An aspartate at the end of a helix marks this site on a ribonucleoside-diphosphate reductase from Micromonosporaceae. It shares the helix with two arginines and an alanine, and it is followed by a loop carrying a phenylalanine and a proline. The binder is a nanobody of 118 residues.

Target sequence, possibly a single domain of the enzyme: MKIAESAVIRAVPRMRAGYTMEVRLGAETATLTAGALPDGRLGEVALRSGKHGSTLAGLTDAFSTAVTVALGHGAPLGVIAEELRGARFAPSGHTDDHEIATTSSVVDYVARRLTADFPLD

Starting nanobody: EVQLVESGGGLVQAGGSLRLSCAASGSISSSYSRRWYRQAPGKQRELVASIRSDGIILYVDSVKGRFTISRDNAENTLYLQMNSLKPEDTAVYYCWDNRDIDGKNTYWGQGTQVTVSS

Predicted complex (target, then binder):
């Protein structure tokens, strides 16, 4: 049985490609999973941060669902990201992503990371 | 200003291989992402493959398993190895380079023609 439906980085194949990465942001760690459609456009986002059951964990889960639904209805990544960029809330500050060394929030980080990684339209 | 120059295109029989190169001008690369795009006659330009600065690679499904994107940072050159070519791969191939994480400093090459005969 082959690995299917997995968002494993460089992985595997068939139904969805993409990556999972971790980033340290201030005192928190976040995990970002980004799934590509067959044509390479972003189709799925899963952002996870905070302790299980916490407000941060709940809000990042809700954020992931909302963005994924929007992408599934054809909202362009560029439009979504423009509205999210610059969001300010803790945790914020320094990251261990050398290309995005500082950020104003985990949402700002994700907006910038995704627009760098996927076609905007 | 960065200039991108593609080479390696040409005419090839179906099932054959070609290797495209994209040389970038300038100093040691500060590129955040590099990509190959292609545009067939009468169609919109489409992504083929991308490579992130940290080595994460994405391929579109139509080329996965046949094409390999790679780079040589010391030579500031991006490659696309194209194997098992099909007539539907016929297109002008463009390289693309993003020098700003926020997308405000991107560059395109002029393209190289790839023609796959059946």

All structures and outcomes here are computed, and none has been tested by experiment. Residues are numbered sequentially along each chain, without an antibody numbering scheme.

In the starting model, the aspartate, D117, forms a salt bridge with R52 of the nanobody's CDR2. From CDR1, R35 hydrogen-bonds to the backbone of target A116, while CDR3 meets target I100, R112 and A116. Framework residues lie along the target's P38–G40 loop. Each variant is built on the template, meaning the best design so far, and is compared with it. Swaps always refer to the nanobody.

## Variant 1: Y32E and R35N

These CDR1 swaps are predicted to impair binding severely, and the variant cannot be docked reliably. In the template, Y32 rests against target E99 and R35 reaches the A116 backbone. A glutamate may be repelled by E99, and asparagine is probably too short to replace arginine.

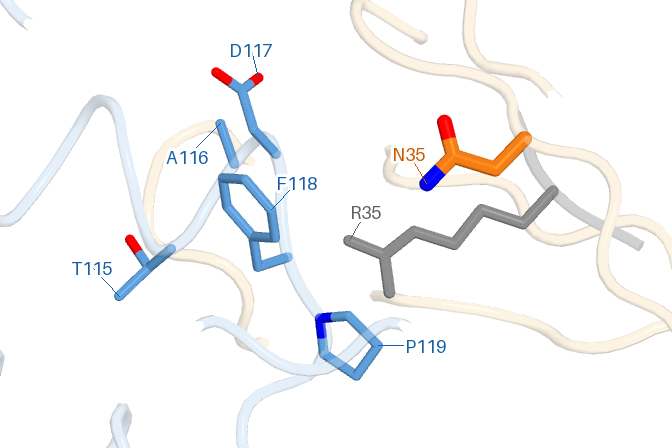
R35N near target T115 to P119, with the old side chain in gray, the new one in orange and target residues in blue. In every panel, a dashed line is a polar contact in that particular model; some don't hold up in repeat predictions, and the text doesn't count them.

## Variant 2: Y32L and S33V

Y32L with S33V is predicted to improve binding. Leucine keeps the tyrosine's contact with target E99, and valine settles against target A116, which serine only grazed. Nanobody I101 also gains contact with target R112. Nonpolar cover for the alanine's methyl group is a plausible benefit, although the two swaps cannot be separated. This variant becomes the template.

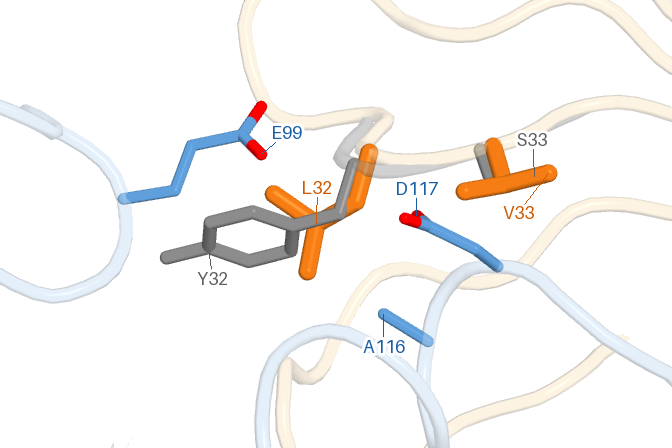
Y32L and S33V with target E99, A116 and D117.

## Variant 3: L58I and N105D

This pair is predicted to be beneficial. In CDR2, the template's L58 touches target F118, whereas isoleucine also reaches G18, suggesting that its branched shape fits well between strand and ring. Position 105 in CDR3 makes no lasting contact as either residue, though an indirect effect of its new charge is possible. Both swaps are carried forward.

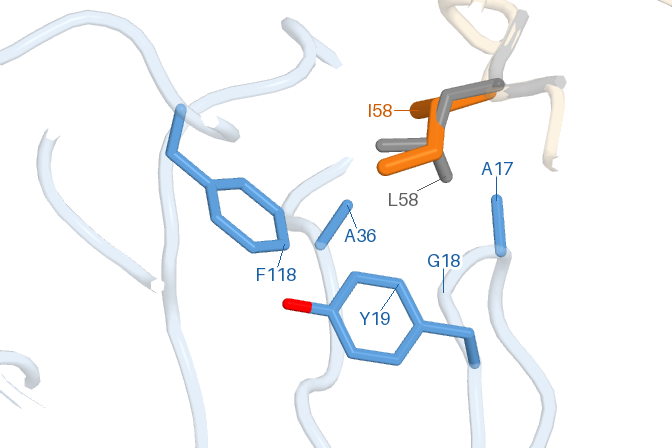
L58I among target A17, G18, Y19, A36 and F118.

## Variant 4: S53I and D102Y

Together these swaps are predicted to weaken binding greatly. S53 in CDR2 loses its hydrogen bond to target E99, and D102 in CDR3 loses its salt bridges to target R85 and R112. The replacements touch the same residues but probably compensate poorly for those polar interactions. The nanobody also moves, and its R35 trades the backbone of A116 and F118 for that of G40.

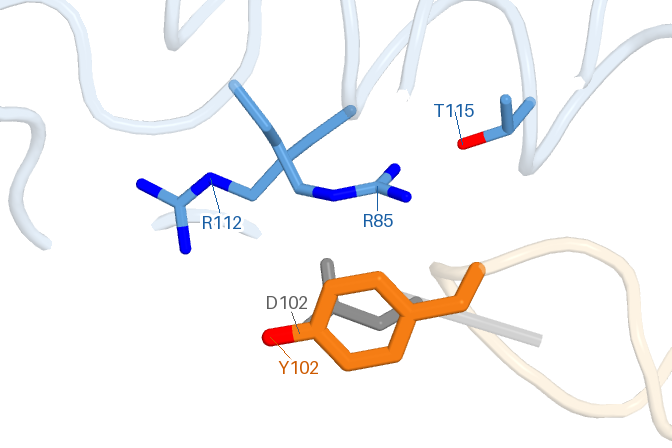
D102Y beside target R85, R112 and T115.

## Variant 5: S50G and N98G

The two glycine swaps are predicted to be strongly deleterious. S50 in CDR2 and N98 in CDR3 only brush target D117 and A116, respectively, and these contacts vanish. So do the packing of nanobody R35 against F118 and the salt bridge from D102 to R112. The small direct losses hardly explain the outcome; glycine may loosen the backbone that positions neighboring residues.

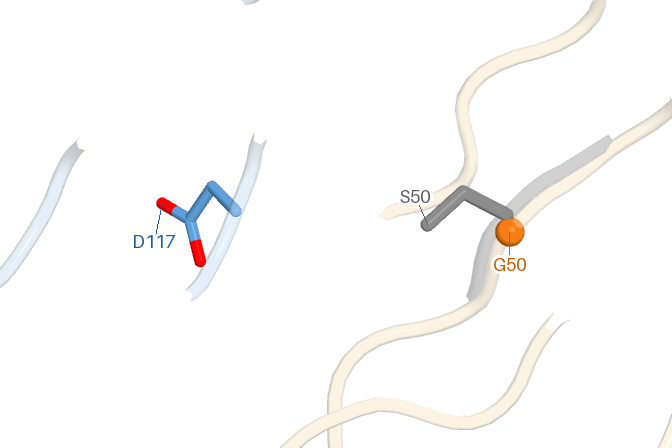
S50G near target D117.

## Variant 6: R35K and Y59E

R35K with Y59E is predicted to impair binding. The template's arginine hydrogen-bonds to the backbone of target A116 and F118 and lies against F118 and P119, while lysine only skims this stretch. Charge alone seems insufficient, perhaps because lysine lacks the broad, flat guanidinium group. Position 59 in CDR2 stays in marginal contact with target A17. The template is retained.

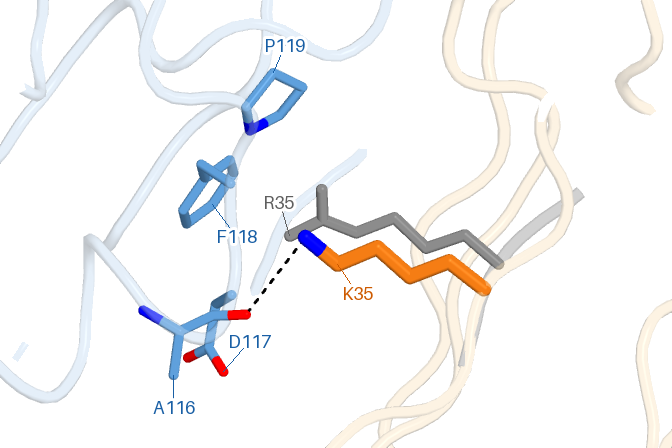
R35K beside target A116, D117, F118 and P119.

## Variant 7: L32W and S50M

These larger side chains are predicted to weaken binding. Tryptophan touches target E99 as leucine did, methionine presses against target D117, and nanobody R52 gains a hydrogen bond to Y19 and contact with R113. The added contacts do not explain the decline, though crowding a charged aspartate with a nonpolar group could carry a cost.

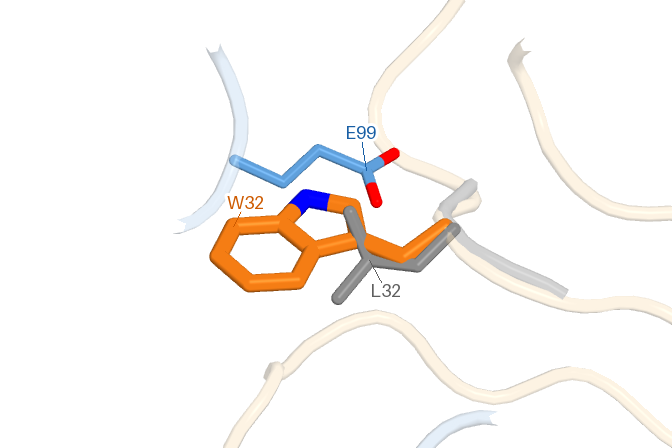
L32W next to target E99.

## Variant 8: R52V and I101V

A large loss of binding is predicted for these valine swaps. V52 touches target Y19 and D117 but cannot form the salt bridge, whereas V101 keeps the isoleucine's contacts with target I100, R112 and A116. The hydrogen bond from nanobody S53 to E99 also disappears. The missing salt bridge is the likelier cause, even though the swap removes a positive charge close to target R113.

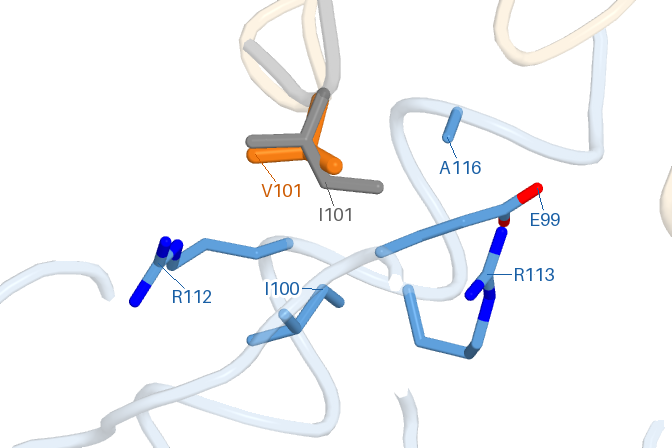
I101V among target E99, I100, R112, R113 and A116.

## Variant 9: R35T and I56Y

This combination is predicted to be highly deleterious. Threonine falls short of the target backbone that arginine held, while tyrosine in CDR2 keeps the isoleucine's contact with target Y19. The nanobody repositions, bringing its W96 against F118 and P119 but drawing V33 off A116 and L47 off P119. Losing the arginine's hydrogen bonds may be what lets it slide.

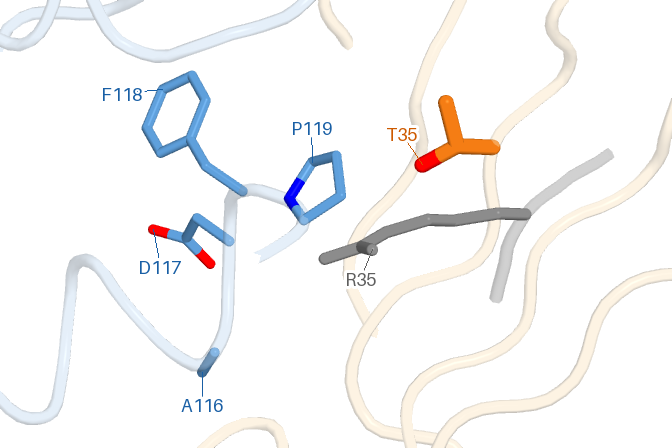
R35T near target A116, D117, F118 and P119.

## Variant 10: I56N and I101N

Replacing both isoleucines with asparagine is predicted to impair binding severely, and no dependable model of the complex emerges. In the template, I56 covers target Y19, and I101 nestles among target I100, R112 and A116. An amide is probably a poor partner for these ring and aliphatic surfaces, since burying it costs hydrogen bonds to water.

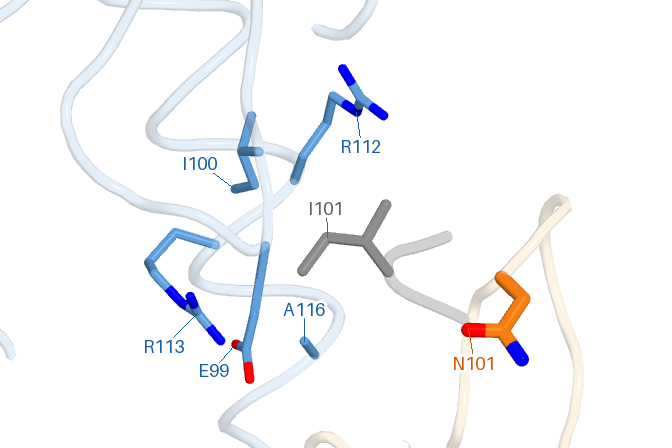
I101N laid onto the template's pose, with target E99, I100, R112, R113 and A116.

## Variant 11: R52S and I58T

These CDR2 swaps are predicted to weaken binding drastically, leaving the nanobody's placement uncertain. Serine cannot reproduce the salt bridge to target D117. Threonine keeps the branching of isoleucine but offers less nonpolar surface to target G18 and F118. Either loss could contribute.

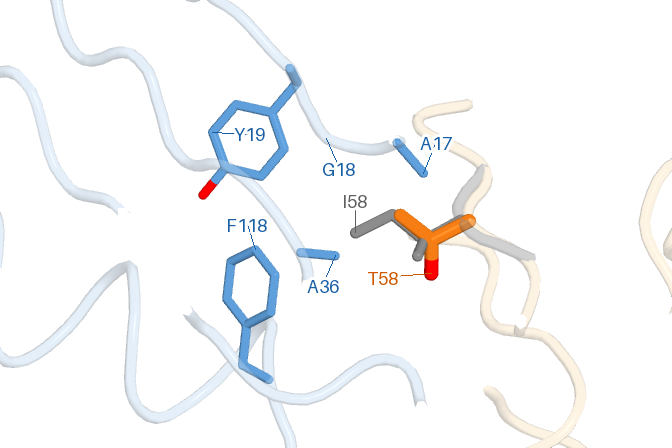
I58T superposed on the template's pose, among target A17, G18, Y19, A36 and F118.

## Variant 12: S31N and R35Y

The prediction for this CDR1 pair is strongly deleterious. Position 31 gives up a faint contact with target E99. Tyrosine at 35 hydrogen-bonds to the backbone of target A116 and D117, but no longer lies against F118 and P119, and nanobody D102 loses its salt bridge to R112. A backbone hydrogen bond is apparently only part of what the arginine supplies.

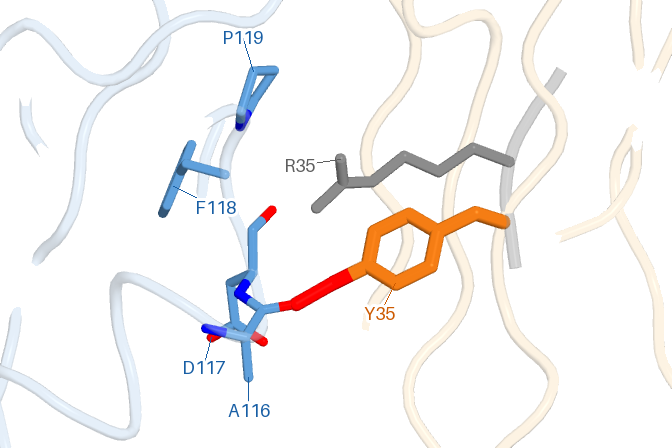
R35Y beside target A116, D117, F118 and P119.

## Variant 13: L32Q and S50G

L32Q with S50G is predicted to impair binding. Glutamine adds a hydrogen bond to target E99, while glycine drops the light contact with D117. Nanobody V33 moves from A116 to D117, and R35 leaves the backbone of A116 and F118 for G40. The new bond seems not to offset this rearrangement. S50G also appears in variant 5, which casts suspicion on it without isolating it.

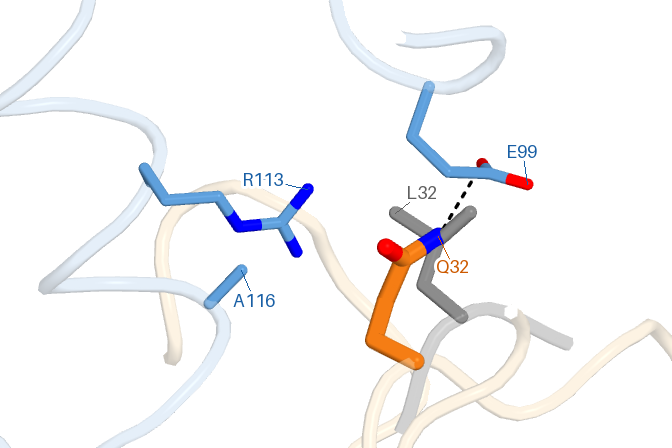
L32Q with target E99, R113 and A116.

## Variant 14: R35K and R52I

Swapping both arginines is predicted to weaken binding severely, and the complex cannot be modelled with confidence. Lysine held the target's A116–P119 stretch only loosely in variant 6, and isoleucine has no charge to pair with D117. The steeper decline here suggests that the loss of R52 adds to the damage.

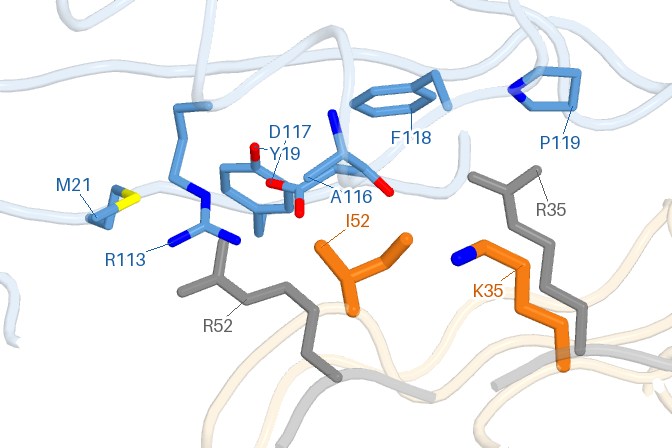
R35K and R52I laid onto the template's pose, with target Y19, R113 and A116 to P119.

## Variant 15: N98L and G103L

Two leucines in CDR3 are predicted to strengthen binding. L98 rests on target A116 and L103 on target T115, turning glancing contacts into steady ones, plausibly by covering the methyl groups of both residues. The gain comes despite the loss of nanobody V33's contact with A116, I101's contact with R112 and R35's hydrogen bond to F118. Both swaps enter the template.

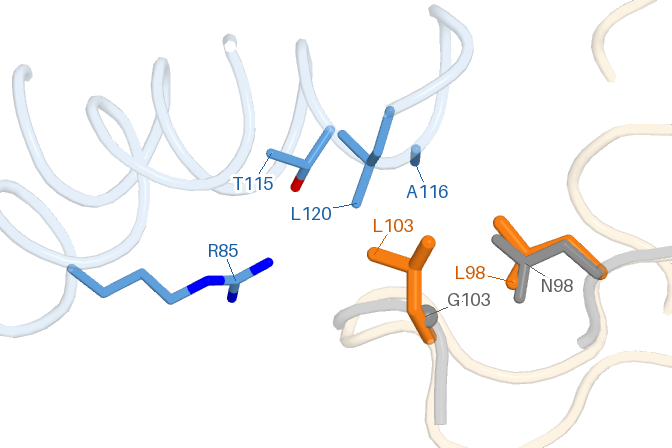
N98L and G103L with target R85, T115, A116 and L120.

## Variant 16: I56F and Y59T

These CDR2 swaps are predicted to be neutral. Phenylalanine extends the isoleucine's contact with target Y19 to A17, G18 and F118, while threonine loses a slight touch on A17. Nanobody I58 now reaches A17, and K64 hydrogen-bonds to the backbone of target M15. The wider footprint brings no evident advantage, and the template stays unchanged.

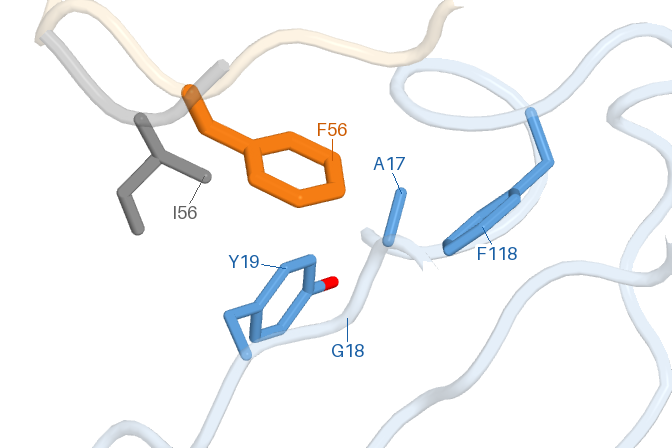
I56F against target A17, G18, Y19 and F118.

## Variant 17: R52E and L98V

R52E with L98V is predicted to be severely deleterious, and no reliable binding geometry is found. Glutamate might be expected to suit the nearby target R113, but it replaces the salt bridge to D117 with a probable repulsion. The shorter valine may also cover target A116 less well than leucine.

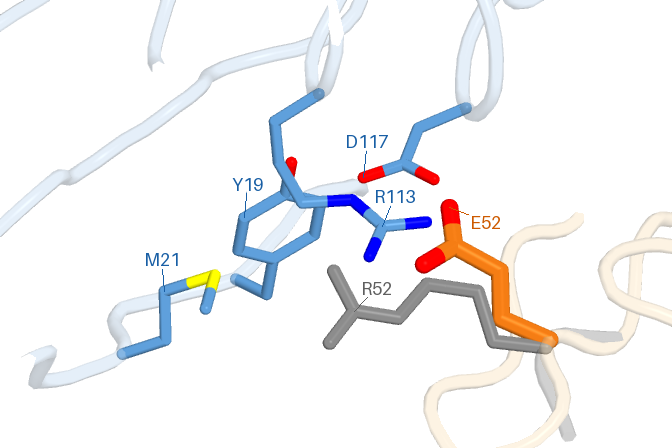
R52E superposed on the template's pose, near target Y19, M21, R113 and D117.

## The resulting design

The best design overall is variant 15, carrying Y32L, S33V, L58I, N98L, G103L and N105D. Its interface is modelled with confidence, and it is predicted to bind far better than the starting nanobody.

Final nanobody: EVQLVESGGGLVQAGGSLRLSCAASGSISSSLVRRWYRQAPGKQRELVASIRSDGIIIYVDSVKGRFTISRDNAENTLYLQMNSLKPEDTAVYYCWDLRDIDLKDTYWGQGTQVTVSS

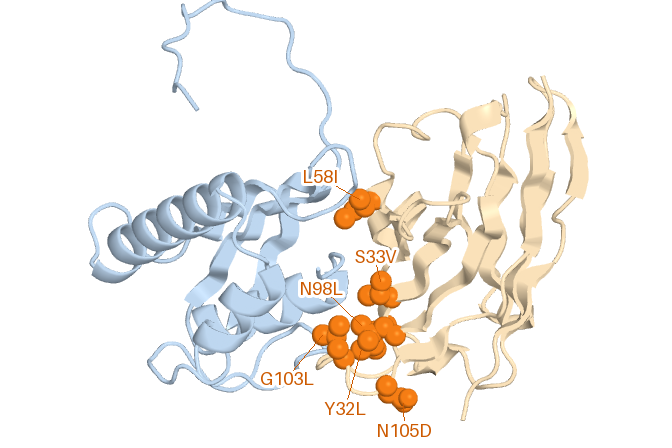
The whole final complex, with the target in pale blue, the nanobody in pale orange and side chains that differ from the start as orange spheres.

Because the swaps come in pairs, preferences at single positions remain inferences. The predictions favor arginine at nanobody position 35, reaching the target's A116 backbone and P119, and at 52, pairing with D117. Every variant that replaces either one fares worse. They also favor keeping D102 opposite target R85 and R112, and S53 as a hydrogen-bond donor to E99.

Around these polar contacts, the predictions favor medium-sized nonpolar side chains: L98 and I101 over target A116 and I100, L103 on T115, I58 between G18 and F118, and L32 beside E99. Position 56 appears to accept either isoleucine or phenylalanine against Y19. The framework contacts from L47, V60 and D61 to the P38–G40 loop persist but are never varied.

The predictions argue against glycine or methionine at 50, glycine at 98, polar residues at 56, 58 and 101, and acidic side chains facing D117 or E99. Added contacts alone do not guarantee a predicted gain. The favored designs extend nonpolar packing while preserving the salt bridges and the hydrogen bond to the A116 backbone.